# Reshaping a minibinder for Hcp1

The target is a bacterial type VI secretion system effector of the Hcp1 family.

Target sequence: MAIPAYMWLKDDQGNEIEGSVTITDREGSIEVLGFEHELRIPTDSDTGALTGTRKHEPFVFTKAFDSASPYLYKACSKGQTLEELVLSWYQIDESGNEQEYFRHTLNDVKITSVRPVMHNVKEADKERFPHMEQVAIRYGRITWAYVDGNIEFSDSWTEGR

Starting minibinder: RPVFESKEEFLEAAEEAAEWMLESGSFIYYPDDPDETEEERRERAREFAEEFLEDMEEAYENR

In silico complex, binder last:
Amino acid sequence: MAIPAYMWLKDDQGNEIEGSVTITDREGSIEVLGFEHELRIPTDSDTGALTGTRKHEPFVFTKAFDSASPYLYKACSKGQTLEELVLSWYQIDESGNEQEYFRHTLNDVKITSVRPVMHNVKEADKERFPHMEQVAIRYGRITWAYVDGNIEFSDSWTEGR
Amino acid sequence: RPVFESKEEFLEAAEEAAEWMLESGSFIYYPDDPDETEEERRERAREFAEEFLEDMEEAYENR
């Protein structure tokens, strides 16, 4: 059984963009219901040999409509840069407590698309799907952190060649 | 410190987002229905934008 990840956003002035989560210790975050990200190295399809350096792909997530939605559409439409995006991942320990165990931190973030997800309303049994939006992110820097071990690694979208 | 200082400011941004949705037409239709006409898609988009605004007022109230 998976639990949601939670996201915190800060604008270019360091102000927190408020989501609708009210869970203690996660107030003001955005509940993330789906996530996709890839860091890969191009390879030759015939030989498997590496043919380039690592490439960053867009950071893509899915969320339900919440209080952060108006800002995200605005930031996308106006090309606004955000200072920071933190995505925290939780696991359940033996006692049933939720603990953060992994974290993504993105800096110099741009929202490159926000796409409402619309189900076919002509099918009555489908009208109960939650209203969601898919958000795509381009970042200047990403940091992966394993929280318990104080292990982290950072990488830049454009640097490292 | 909140990015929007008042309910009025928040809802104004939500209204602008709804207008942007309708002007941009950047929706993910699931499932994609090849038999749906442009008029039907436009009506669904308008209904979706209205529901978005209702959801945003509720989201602000429940913060």

All structures and binding effects here are computed predictions, not measurements.

## The helices and the target's Y73 patch

What does F4I/A17F/E40Y/R63N do to the starting binder? Computed binding goes down, and the starting sequence remains the working design. Originally, binder F4 rests on target Y71, A17 sits against target Y73, and R63 forms a salt bridge with target E18, while E40 has no lasting contact. The variant cannot be placed reliably, but lost charge pairing or crowding at Y73 could be responsible.

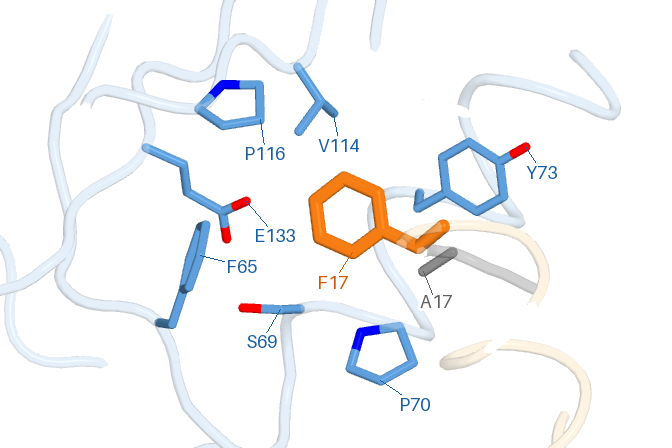
A17F near target P70 and Y73, with the old side chain gray, the new one orange and target residues blue. In every panel, a dashed line is a polar contact in that particular model; the description keeps to bonds found in a majority of the models.

How does W20F/M48's parent substitution F48M fare, as the pair W20F/F48M? Computed binding goes up, making this the working design. The smaller ring at binder position 20 keeps target Y73 and S77 and adds C76. Binder M48 gives up target P116 but retains F65, M118 and H131. Binder F52 also gains target P70, while Y30 loses target H119. Slimmer hydrophobic groups may let the helices settle better, though neither substitution is tested alone.

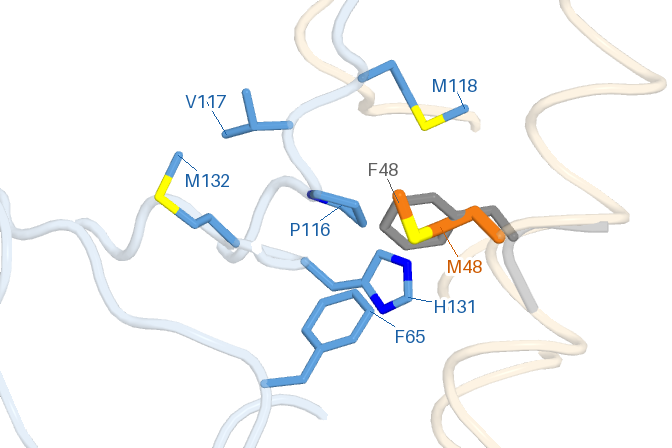
F48M beside target F65, P116, M118 and H131.

What follows from S26N/F52W? Computed binding drops sharply, and the pair is discarded. In the working design, binder S26 hydrogen-bonds to target R115, and F52 nestles among target F65, S69, P70 and Y73. Tryptophan may be too large for that space, although there is no dependable structure to confirm it.

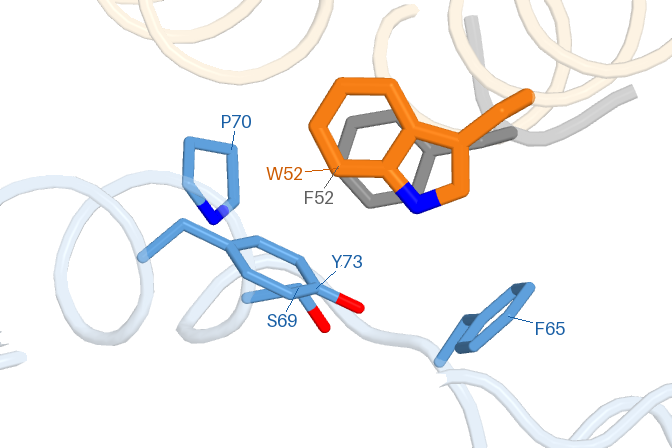
F52W among target F65, S69, P70 and Y73.

And the combination F10L/F27L/R44K/F52W? It too sends computed binding far down and is dropped. Beyond position 52, it alters binder F10, which covers target S67 and P70, and binder F27 and R44, which both lean on target M118. With the variant's placement uncertain, the cost of losing aromatic surface cannot be separated from that of adding bulk.

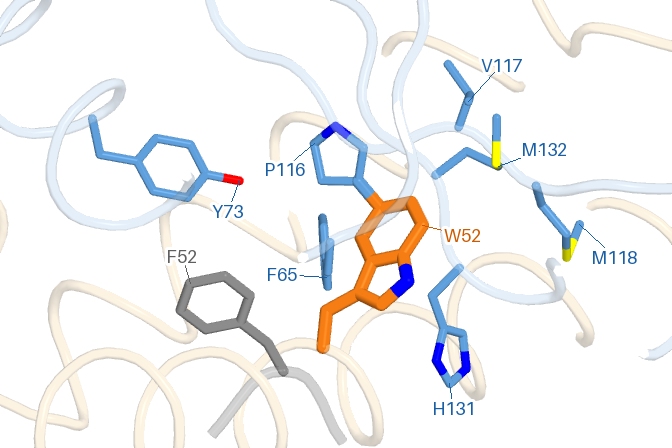
F52W with target F65, Y73, P116 and M118.

## The central loop and the first helix

Where does the loop pair F27Y/I28T lead? Computed binding falls, so the working design stands. Binder F27 lies on target P116 and M118. Binder I28 forms backbone hydrogen bonds with those same residues while its side chain meets target R115, V117 and Q134. Both substitutions add a hydroxyl, which may be costly to bury here, but no clear arrangement emerges for the variant.

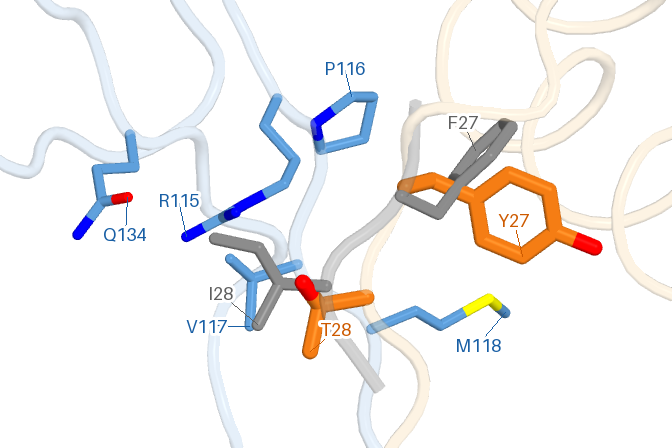
F27Y and I28T along target R115, P116, V117, M118 and Q134.

What about F20H/M21W in the first helix? This step lowers computed binding and is not kept. Binder H20 holds target Y73 but loses C76 and S77. Binder W21 keeps target P116 and trades Y73 for F65. Meanwhile, binder F52 loses target P70 and Y73, and S26 loses its hydrogen bond to target R115, suggesting that the pair disturbs its neighbors' fit.

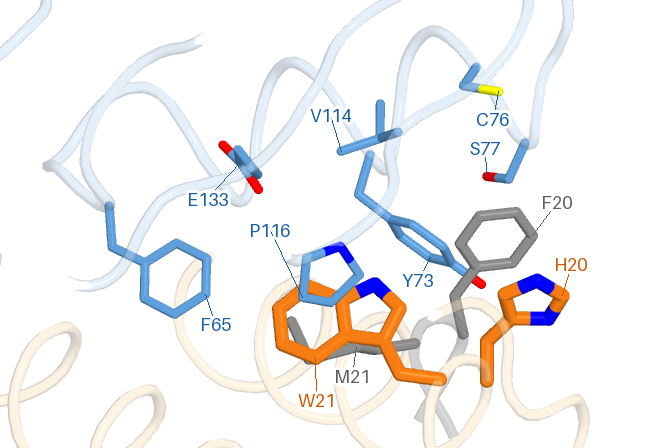
F20H and M21W near target F65, Y73, C76, S77 and P116.

How does the binder respond to A14P/P31V? Computed binding goes down steeply, and both substitutions are left behind. Beforehand, binder A14 touches target P70 and binder P31 touches target N120. The new complex is unresolved, but putting proline into a helix and removing it from a loop could each change the backbone's shape.

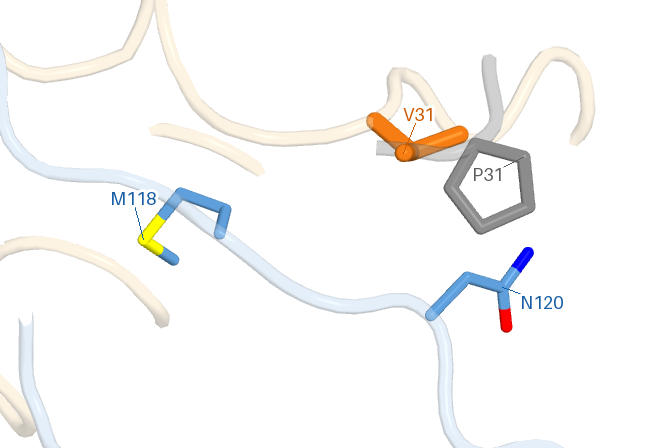
P31V near target M118 and N120, with the variant laid onto the earlier design's pose.

What happens with A14F/S26V/P31L/D35Q? The result is a large fall in computed binding, leaving the working design unchanged. Phenylalanine may not fit where binder A14 meets target P70, and valine cannot reproduce the serine's hydrogen bond to target R115. Binder P31 is replaced again, while D35 has no regular partner to lose. Without a reliable structure, these explanations remain tentative.

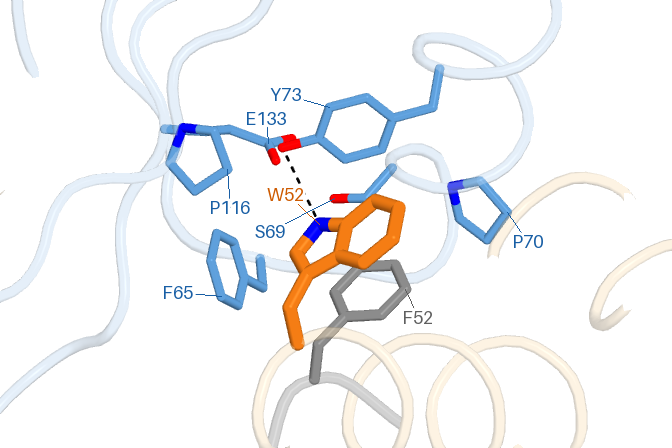
A14F beside target S69 and P70.

Does M21I/I28Y/Y29M shift the prediction? Computed binding declines, and the set is put aside. Binder M21 normally spans target Y73 and P116, I28 lies along target R115 and V117, and Y29 rests on target M118. The replacements remain largely hydrophobic, so shape may matter as much as greasiness, though their contacts cannot be assigned.

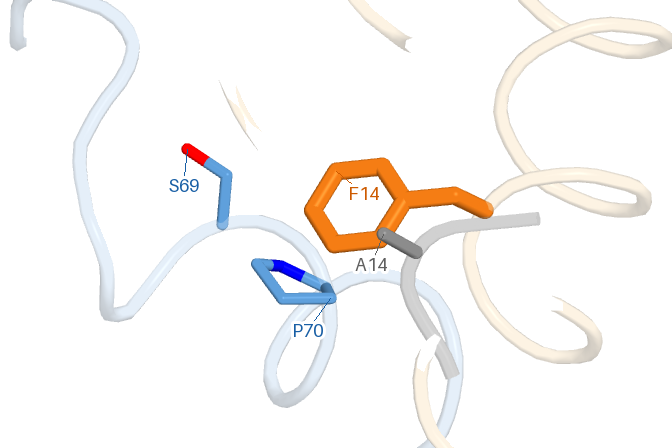
I28Y and M21I with target Y73, R115, P116, V117 and Q134.

What comes of A13T/S26N? Computed binding rises, and both substitutions join the working design. Binder A13 only grazes target P70, whereas T13 settles against P70 and K74. Binder N26 preserves the hydrogen bond to target R115 and also rests against that residue. Either modest enlargement could help by filling spare room. Since S26N is tolerated here, F52W looks the likelier cause of their earlier joint loss.

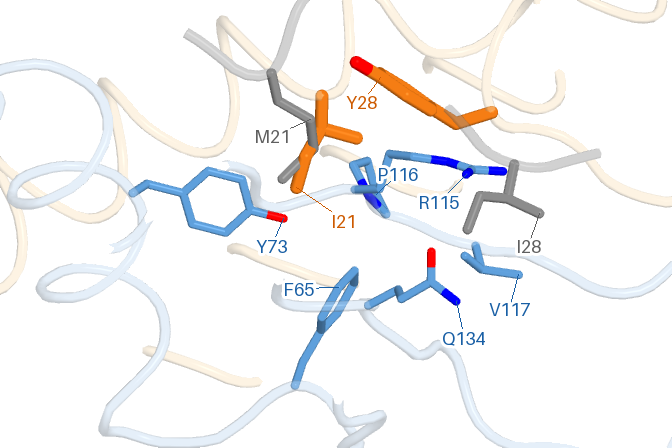

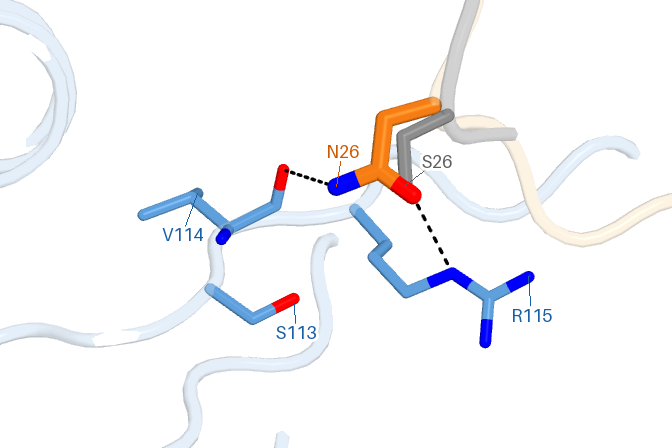

S26N next to target S113, V114 and R115.

## The second helix and the interface edges

How does E51D/F52Y/M56F play out? Computed binding plunges, so none of it carries forward. Binder E51 hydrogen-bonds to target H131, which the shorter aspartate may struggle to reach. Binder F52 and M56 share target F65 and P70, and enlarging both could overfill that patch. The variant has no trustworthy placement to distinguish these possibilities.

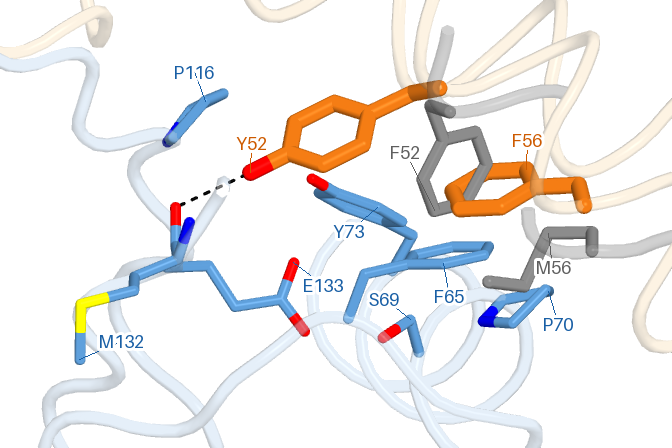
F52Y and M56F near target F65, S69, P70 and Y73.

What is the effect of R1G/P31N/A59I? Computed binding goes up, and the working design takes all three. Binder I59 reaches target D66 as well as S67, the alanine's partner. Binder G1 merely brushes target N15, and N31 has only a marginal contact with target N120. The isoleucine's extra reach is a plausible contributor, but this step does not isolate it.

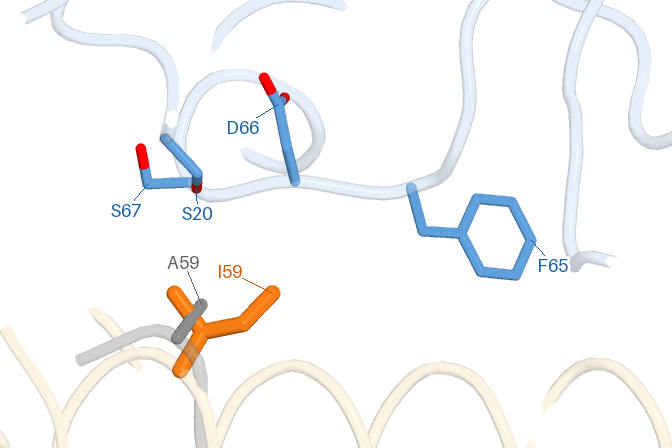
A59I beside target F65, D66 and S67.

Which way does Y30E/R42Q/R46E/Y60W move things? This step raises computed binding and is kept. Binder E30 retains contact with target V117 and the backbone hydrogen bond to M118, but loses the one to N120. The other substituted positions have no persistent target contact before or after. At the binder's N-terminus, the G1 backbone gains a hydrogen bond to target E16, and V3 picks up target D11. Contacts at the substituted sites do not explain the gain.

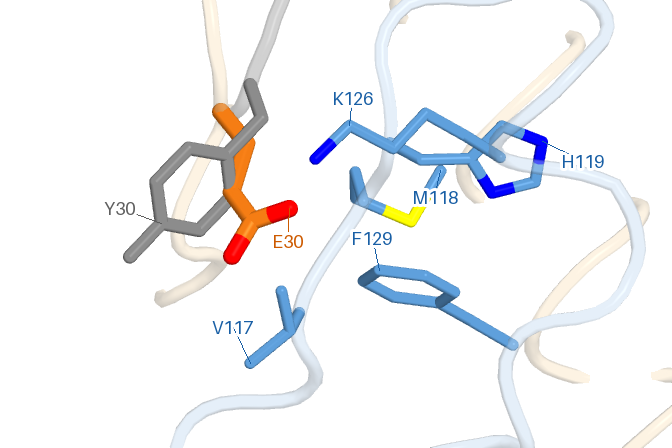
Y30E near target V117, M118, H119 and K126.

## The aromatic contacts

What does F4Y/F27I/E51K bring? Computed binding goes far down, and the working design stays. Binder Y4 only skims target Y71, where phenylalanine sat firmly. Binder I27 still meets target P116 and M118 but loses the backbone hydrogen bond to R115, and K51 touches target H131 without hydrogen-bonding to it. The recent N-terminal gains vanish too. New contacts from binder N26 to target S113 and binder M48 to target P116 apparently cannot compensate.

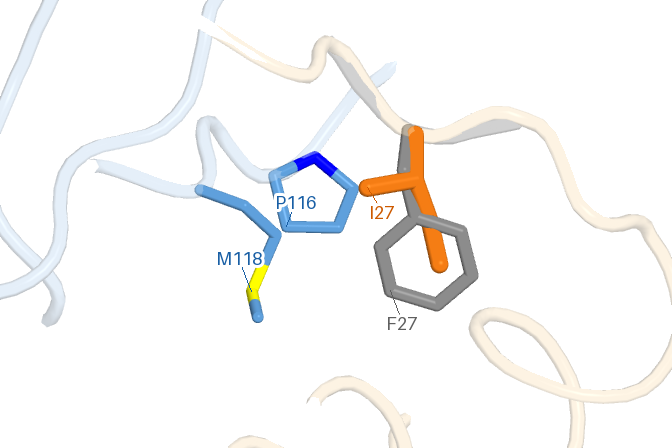
F27I against target P116 and M118.

And how does F20D/M21H/N26T compare? Computed binding falls heavily, and the variant is set aside. Binder D20 hydrogen-bonds to target Y73 but loses C76 and S77. Binder H21 keeps only target P116, and T26 gives up the hydrogen bond to target R115. The binder's N-terminus also loses contacts with target E16 and E18. A new polar bond seems a poor exchange for hydrophobic coverage, though the loop substitution may share the blame.

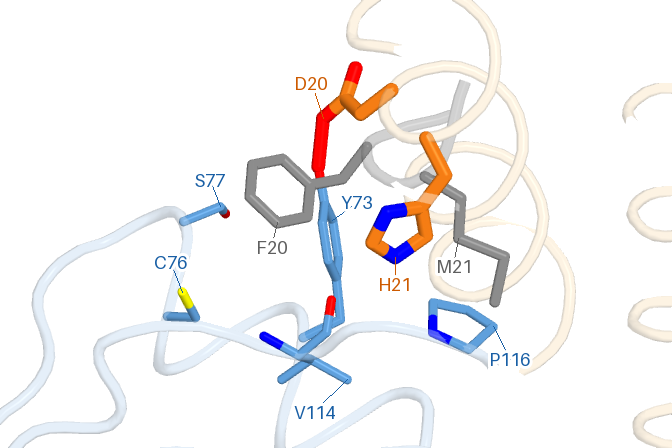
F20D and M21H near target Y73, C76, S77 and P116.

## The whole interface

The best design carries R1G/A13T/W20F/S26N/Y30E/P31N/R42Q/R46E/F48M/A59I/Y60W, and its computed binding is far above that of the start.

Final sequence: GPVFESKEEFLETAEEAAEFMLESGNFIYENDDPDETEEERQERAEEMAEEFLEDMEEIWENR

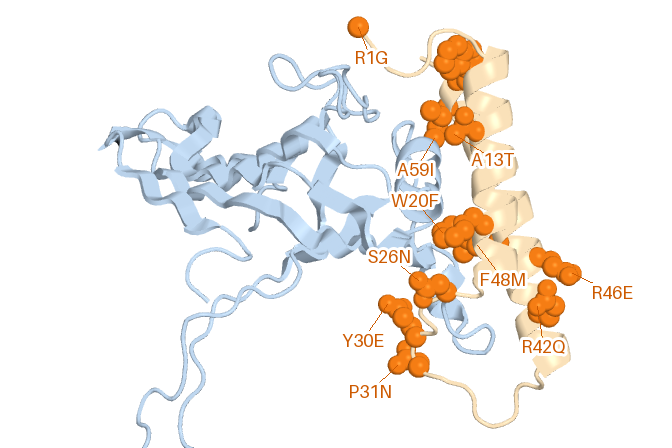
The final complex, with the target pale blue, the binder pale orange and side chains that differ from the start as orange spheres.

The predictions favor closely fitted hydrophobic side chains over target F65, P70 and Y73: phenylalanine at binder positions 10, 20 and 52, methionine at 21, 48 and 56, and alanine at 14 and 17. Along target R115 to M118, they favor a binder loop that makes backbone hydrogen bonds and presents nonpolar F27 and I28. Around this core, the preferred binder has F4 on target Y71, hydrogen bonds from N26 to target R115 and from E51 and D55 to target H131, and modest extra bulk at T13 and I59.

Since every step combines substitutions, single-position lessons remain inferences. The most consistent warning is against enlarging binder F52. The predictions also disfavor sets that put proline or a large ring at position 14, make position 20 polar, or replace M21, F27 or I28.